Student: The target is an NlpC/P60 domain-containing protein, with this sequence: MKSHDHLLDRQYDQERYNCVHFAHEAAMDLYEIDRGEALELFMQPKGEITFLPSRLKLLNPLPMPKEGCIVAFHPRLRNKPPHVGLFRGGKVLHLMEGGVSYLSEQVVMAMGFSRVSYYD

The starting minibinder is: MSIYTDEILEEAFREVLEVIKIQSKGKSPAETRKIAEIYVGYLSEGKPKEDQDAMTAKFLKELQ

Predicted starting complex, target first:
Amino acid sequence: MKSHDHLLDRQYDQERYNCVHFAHEAAMDLYEIDRGEALELFMQPKGEITFLPSRLKLLNPLPMPKEGCIVAFHPRLRNKPPHVGLFRGGKVLHLMEGGVSYLSEQVVMAMGFSRVSYYD
Amino acid sequence: MSIYTDEILEEAFREVLEVIKIQSKGKSPAETRKIAEIYVGYLSEGKPKEDQDAMTAKFLKELQ
Repeated sequence: MKSHDHLLDRQYDQERYNCVHFAHEAAMDLYEIDRGEALELFMQPKGEITFLPSRLKLLNPLPMPKEGCIVAFHPRLRNKPPHVGLFRGGKVLHLMEGGVSYLSEQVVMAMGFSRVSYYD
Repeated sequence: MSIYTDEILEEAFREVLEVIKIQSKGKSPAETRKIAEIYVGYLSEGKPKEDQDAMTAKFLKELQ
């Protein structure tokens, strides 16, 4: 499995480099998959992350996660933003305000999320 | 509220502690506290400030 160590220094910026931008870069770098069209469906201008039902219908949902797929975390509190990362080696590679991390879905869920969905 | 068992919450604390160690490497104590507070905000979302401050203190104690 290719190393992701070179991605660990990415820094969060709501407008310029958020979880969506990171997932896009990581998918291309680690899997040679351009997920830009899919990932752009999660983002509004100025980097606001949203899971709009009409946009989610345009995605390709997966019943189970697979390598390099999008992992979408739905917030427990409606006024909180949703979050995305990449499924990788049974865990999630993702960028939050604190930086890049590589954590199990269960641990990420403990950070304010109530449901996970997968998209190719 | 959380539906997670004590075992899951302890696992989350331990894994996030390792994340904070990595992200705070080479940082000042003040910067390290700010990083810890970010994760406390995620893990303790919706809880009173007293609970959040207690978790921050627990992280900082473990980072020594």

Every structure and every effect on binding here is computed rather than measured.

The first trial is Tyr4Asp/Leu43Val. Binder Tyr4 hydrogen-bonds to the backbone of target Met109 and rests against Met109 and Ala110, while binder Leu43 also touches Ala110. What is the consequence for binding?

Tutor: Greatly reduced binding is predicted, with no reliable pose. A charged aspartate may suit this nonpolar patch poorly, or the shorter valine may fail to reach it.

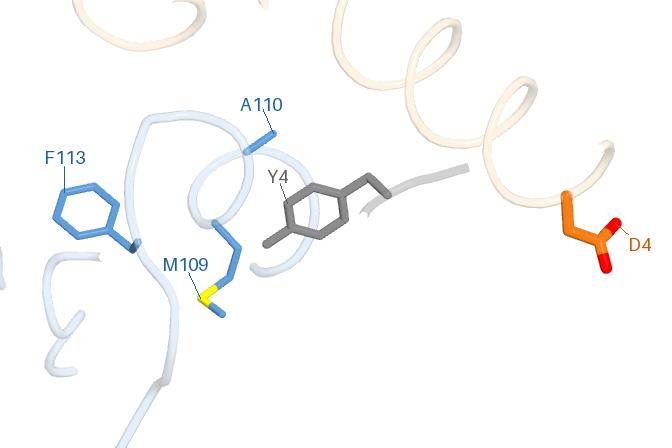
Tyr4Asp laid onto the earlier pose, with the old side chain gray, the new one orange, and target Met109, Ala110 and Phe113 blue. Dashes in these pictures mark polar contacts in a single prediction; the text follows the consensus of the predictions, so the two can differ.

Student: Binder Tyr42 lies against target Met96 and Met111 and hydrogen-bonds to the Glu97 backbone. Binder Glu45 touches target Leu77 and Lys80. Does Tyr42Arg/Glu45Gln improve binding, or is it a liability?

Tutor: It improves predicted binding and becomes the running best. Arg42 keeps both methionine contacts and forms a salt bridge with target Glu97. Gln45 keeps its neighbours, and its backbone hydrogen-bonds to target Arg76. Either replacement could be responsible.

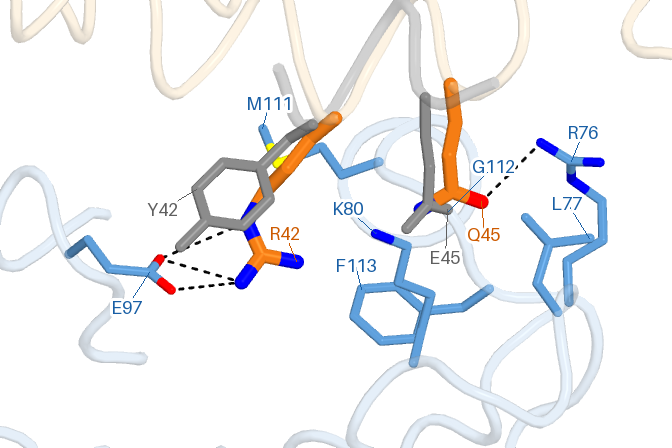
Tyr42Arg/Glu45Gln with target Arg76, Leu77, Lys80, Glu97 and Met111.

Student: Tyr39Val/Arg42Met replaces that arginine and binder Tyr39, which sits against target Gly98 and Met111. Is binding gained or reduced?

Tutor: Sharply reduced in the prediction, and the binder has no dependable placement. Valine may leave the ring's space unfilled, and methionine offers no polar group to match target Glu97.

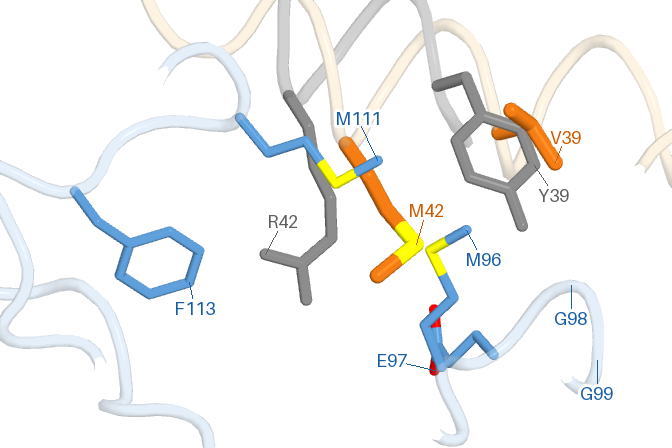
Tyr39Val/Arg42Met with target Met96, Glu97, Gly98 and Met111.

Student: Glu15, in the binder's first helix, touches target Val107, and Ile38, in its second, touches target Glu97. Is Glu15Gln/Ile38Arg affinity-enhancing, affinity-reducing or neutral?

Tutor: Affinity-reducing, as modelled. Gln15 adds hydrogen bonds to target Ser104, and Arg38 reaches target Gly98, but binder Glu11 loses its hydrogen bond to target Gln106. The gains may not repay losses elsewhere.

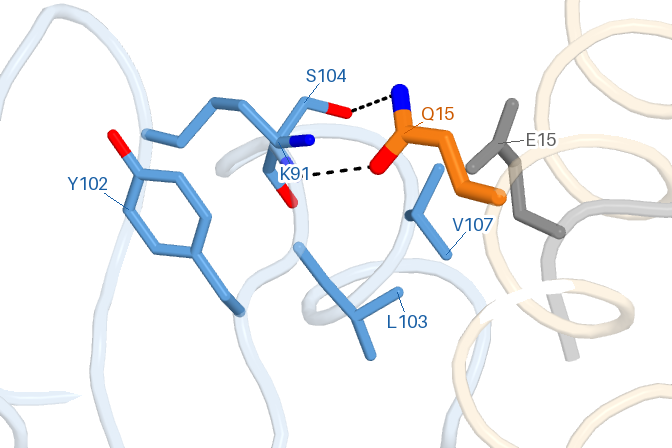
Glu15Gln with target Leu103, Ser104 and Val107.

Student: Ile38Arg/Gln45His changes the isoleucine beside target Glu97 and the glutamine contacting target Arg76, Leu77 and Lys80. Would the binder lose grip?

Tutor: Yes, its predicted grip loosens greatly, and no trustworthy pose emerges. Arg38 has now appeared in two setbacks, but histidine could also fit poorly beside the target's basic loop.

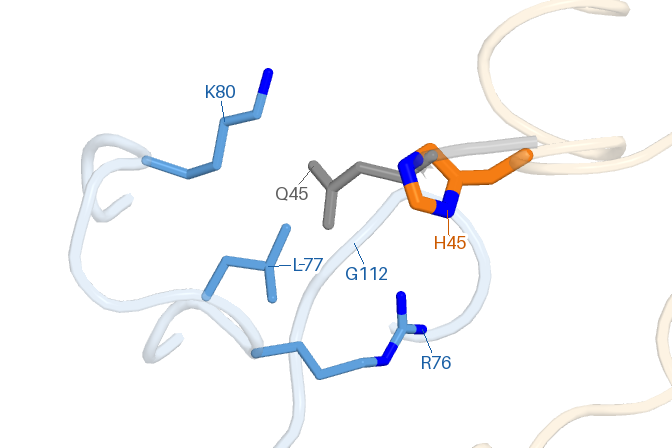
Gln45His with target Arg76, Leu77 and Lys80.

Student: Gln45His/Glu50Met changes that same glutamine and Glu50, which sits in the binder's third helix without steady target contact. Does it lose affinity?

Tutor: Yes, much of the computed affinity is lost. Neither new residue holds the target steadily, and binder Arg42 loses its salt bridge. Losing the loop contacts at position 45 plausibly contributes.

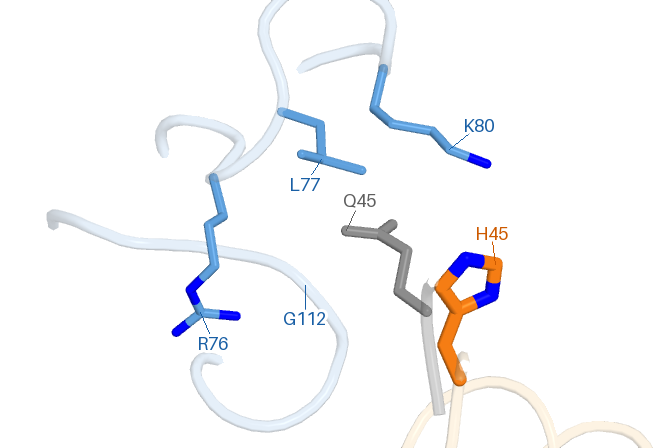
Gln45His with target Arg76, Leu77, Lys80 and Gly112.

Student: Binder Val19 rests on target Ser101 and Leu103, and binder Tyr39 on target Gly98 and Met111. How would you summarise Val19Met/Tyr39Leu?

Tutor: Much weaker predicted binding, without a credible pose. Methionine may crowd a site suited to valine, or leucine may be a poor substitute for the flat ring.

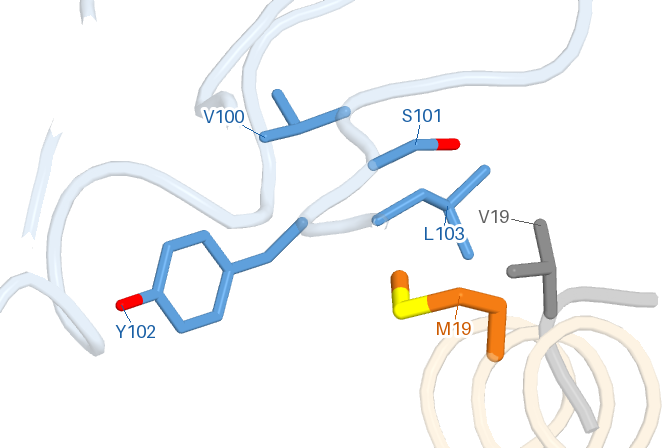
Val19Met with target Ser101, Tyr102 and Leu103.

Student: Binder Met1 has no lasting target contact, while binder Leu43 touches target Ala110. Is Met1Thr/Leu43Tyr an improvement or a liability?

Tutor: A serious predicted liability, leaving the pose uncertain. Crowding by the larger tyrosine seems the likelier cause, though that replacement is not isolated.

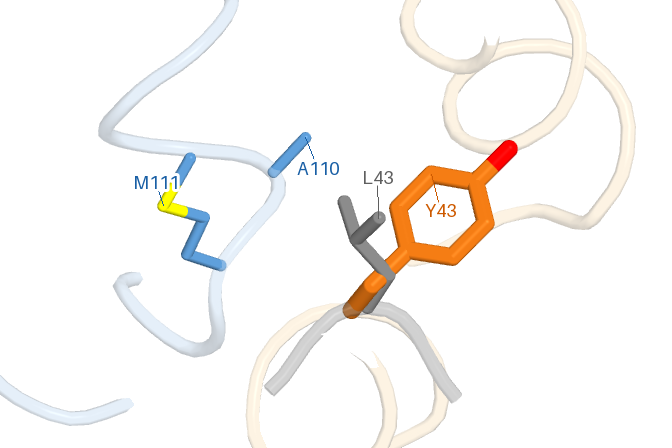
Leu43Tyr with target Ala110 and Met111.

Student: In the running best, binder Tyr4 touches target Met109 and Ala110 and hydrogen-bonds to the Met109 and Phe113 backbones. Binder Arg42 pairs with target Glu97. Is binding gained or reduced with Tyr4Ile/Arg42Tyr?

Tutor: Gained, by prediction, and this becomes the running best. Ile4 only grazes target Arg76 and Ala110, but binder Ser2 gains a backbone-to-backbone hydrogen bond with target Ser114. Tyr42 lies on target Met96 and Met111 and hydrogen-bonds to Glu97's backbone and side chain. Binder Gln45 retains only target Lys80. The smaller Ile4 may let the chain's start settle against the target, though either replacement could carry the gain.

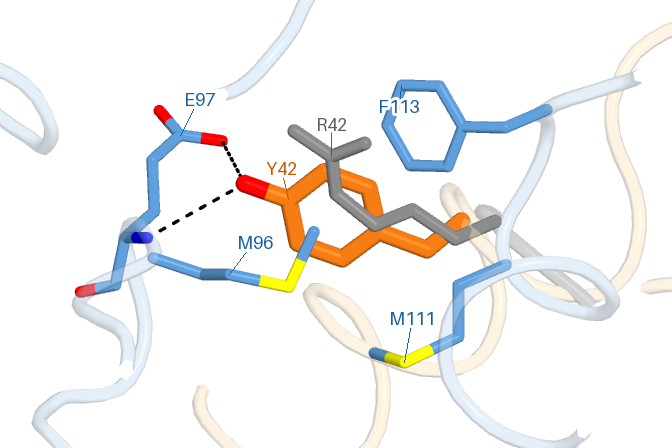
Arg42Tyr with target Met96, Glu97 and Met111.

Student: Binder Glu15 touches target Val107, and Lys47, in a binder loop, has no steady target partner. How would you classify Glu15Gln/Lys47Phe?

Tutor: Strongly affinity-reducing, as computed. Gln15 again bonds to target Ser104, Phe47 finds no stable contact, and binder Ser2 loses its backbone bond. The local contacts don't explain so large a drop.

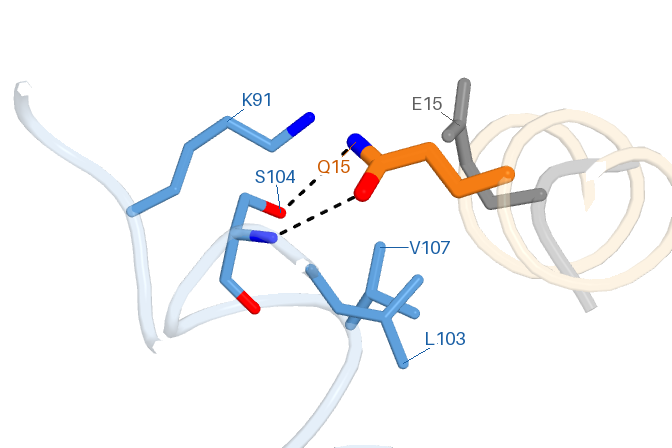
Glu15Gln with target Lys91, Ser104 and Val107.

Student: Glu15Gln/Tyr42Arg changes the glutamate on target Val107 and the tyrosine on target Met96, Glu97 and Met111. Would the grip loosen?

Tutor: Yes, it is expected to loosen. Gln15 bonds to target Ser104 and Arg42 regains the salt bridge, but binder Ser2, Ile38 and Gln45 each lose a contact. A salt bridge does not guarantee a better interface.

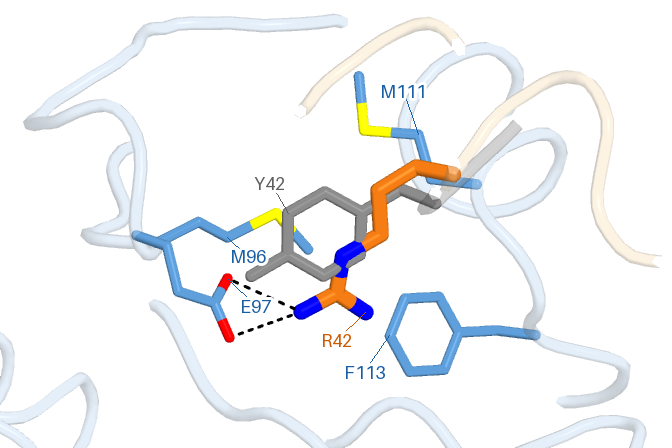
Tyr42Arg with target Met96, Glu97 and Met111.

Student: Tyr42Arg/Lys47Phe replaces that same tyrosine and the lysine without steady contact. Is affinity lost?

Tutor: Yes, a large loss is predicted. Arg42 touches both target methionines but forms no salt bridge, Phe47 stays unengaged, and the Ser2 bond disappears. Both Phe47 variants fare very poorly, hinting that this binder loop tolerates a bulky nonpolar group badly.

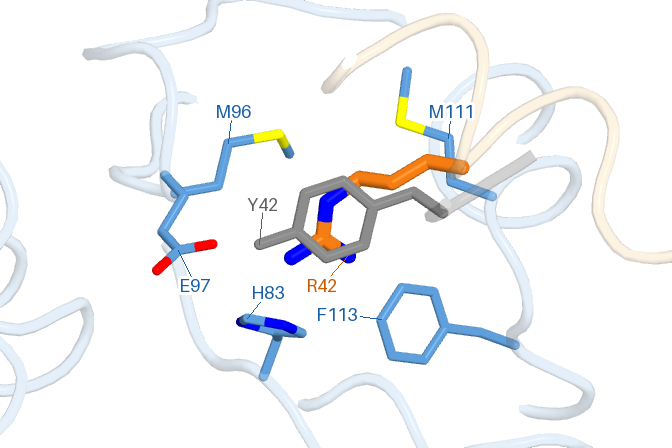
Tyr42Arg with target His83, Met96, Glu97 and Met111.

Student: Binder Ile4 brushes target Arg76 and Ala110, and binder Glu15 meets target Val107. What does Ile4Tyr/Glu15Gln do to binding?

Tutor: It reduces modelled binding. Tyr4 hydrogen-bonds to target Arg76 and the Met109 and Phe113 backbones, and Gln15 to target Ser104, yet the Ser2 bond is lost. That backbone pairing may matter more, or Gln15 may carry its own cost, since every variant containing it falls behind.

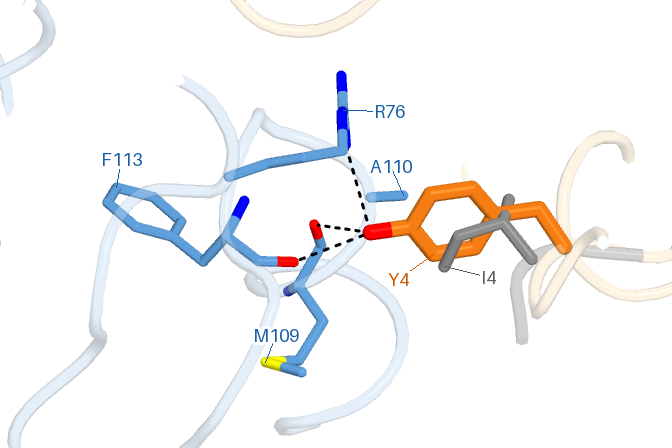
Ile4Tyr with target Arg76, Met109, Ala110 and Phe113.

Student: Binder Tyr39 covers target Gly98 and Met111, and binder Gln45 touches target Lys80. Does Tyr39Thr/Gln45Thr help, or is it a liability?

Tutor: It's a major predicted liability, with no settled pose. Valine, leucine and threonine at position 39 all accompany this result, suggesting that the tyrosine matters, although each comes with another replacement.

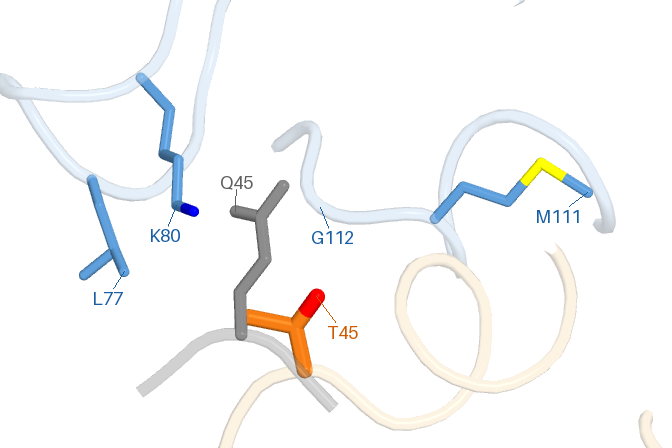
Gln45Thr with target Leu77, Lys80 and Met111.

Student: Binder Lys34 has no consistent target contact, while binder Tyr42 bonds to target Glu97 beside the methionines. Is binding gained or reduced with Lys34Ala/Tyr42Trp?

Tutor: Greatly reduced, in the prediction. Trp42 keeps the methionine contacts but loses the Glu97 bonds, suggesting that an aromatic ring alone is insufficient. Ala34 could contribute too.

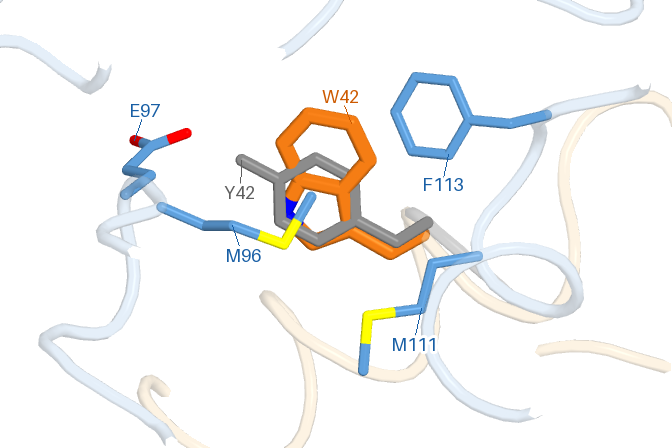
Tyr42Trp with target Met96, Glu97 and Met111.

Student: Binder Ser2 pairs with the backbone of target Ser114, and binder Ile38 rests on target Glu97 and Gly98. Is Ser2Leu/Ile38Phe affinity-enhancing, affinity-reducing or neutral?

Tutor: Strongly affinity-reducing, as modelled. Leu2 trades the backbone bond for contact with target Met109. Phe38 reaches target Met96, but binder Gln23 and Tyr39 stop packing against target Gly98, and binder Tyr42 loses its bond to the Glu97 backbone. The larger ring may displace its neighbours.

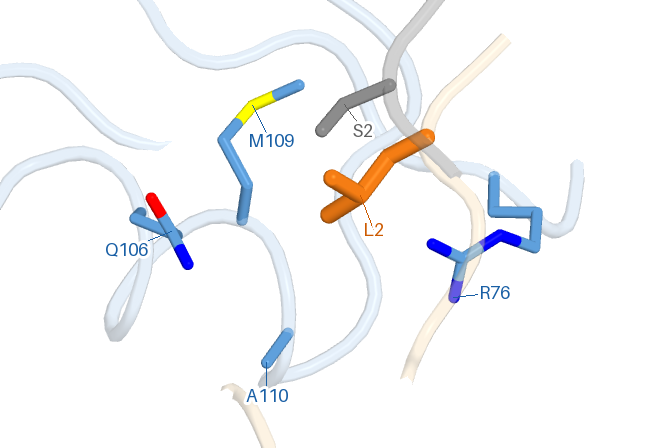
Ser2Leu with target Arg76, Gln106, Met109 and Ala110.

Student: Which design is best overall?

Tutor: The one from the Tyr4Ile/Arg42Tyr trial. With Tyr42 restored, it differs from the start only by Tyr4Ile/Glu45Gln. Its predicted binding is far better than the start's, and its interface is modelled confidently. Its sequence is: MSIITDEILEEAFREVLEVIKIQSKGKSPAETRKIAEIYVGYLSQGKPKEDQDAMTAKFLKELQ

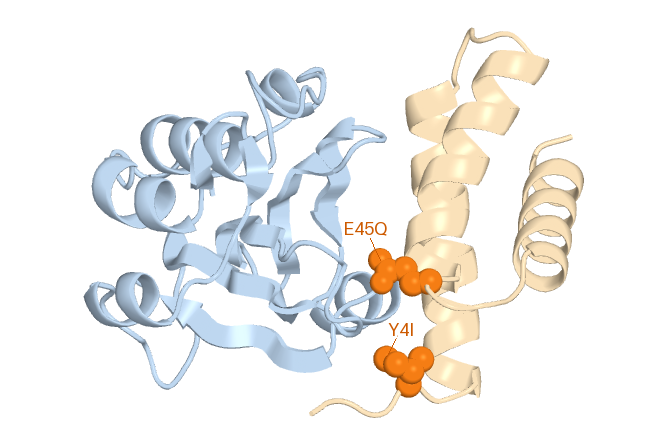
The final complex, with the target pale blue, the binder pale orange and the Tyr4Ile/Glu45Gln side chains as orange spheres.

Student: What does this target want from a binder?

Tutor: Replacements come in pairs, so individual preferences are inferences. In the binder's second helix, the predictions favor Tyr39 over target Gly98 and Met111, and Tyr42 combining methionine packing with hydrogen bonds to target Glu97, flanked by the medium-sized aliphatic Ile38 and Leu43.

In the first helix, they favor keeping Ile8 on target Gln106, Glu11 and Glu15 on target Val107, compact Val19 on target Ser101 and Leu103, and Gln23 bonding to the target backbone at Gly98 and Val100. At the edges, they favor Ile4, neutral Gln45, and Ser2 paired with target Ser114.

They disfavor variants that shrink binder Tyr39, enlarge positions 19, 38 or 43, or introduce Gln15, Trp42, His45 or Phe47. Extra local contacts often come with weaker predicted binding when existing ones are lost elsewhere.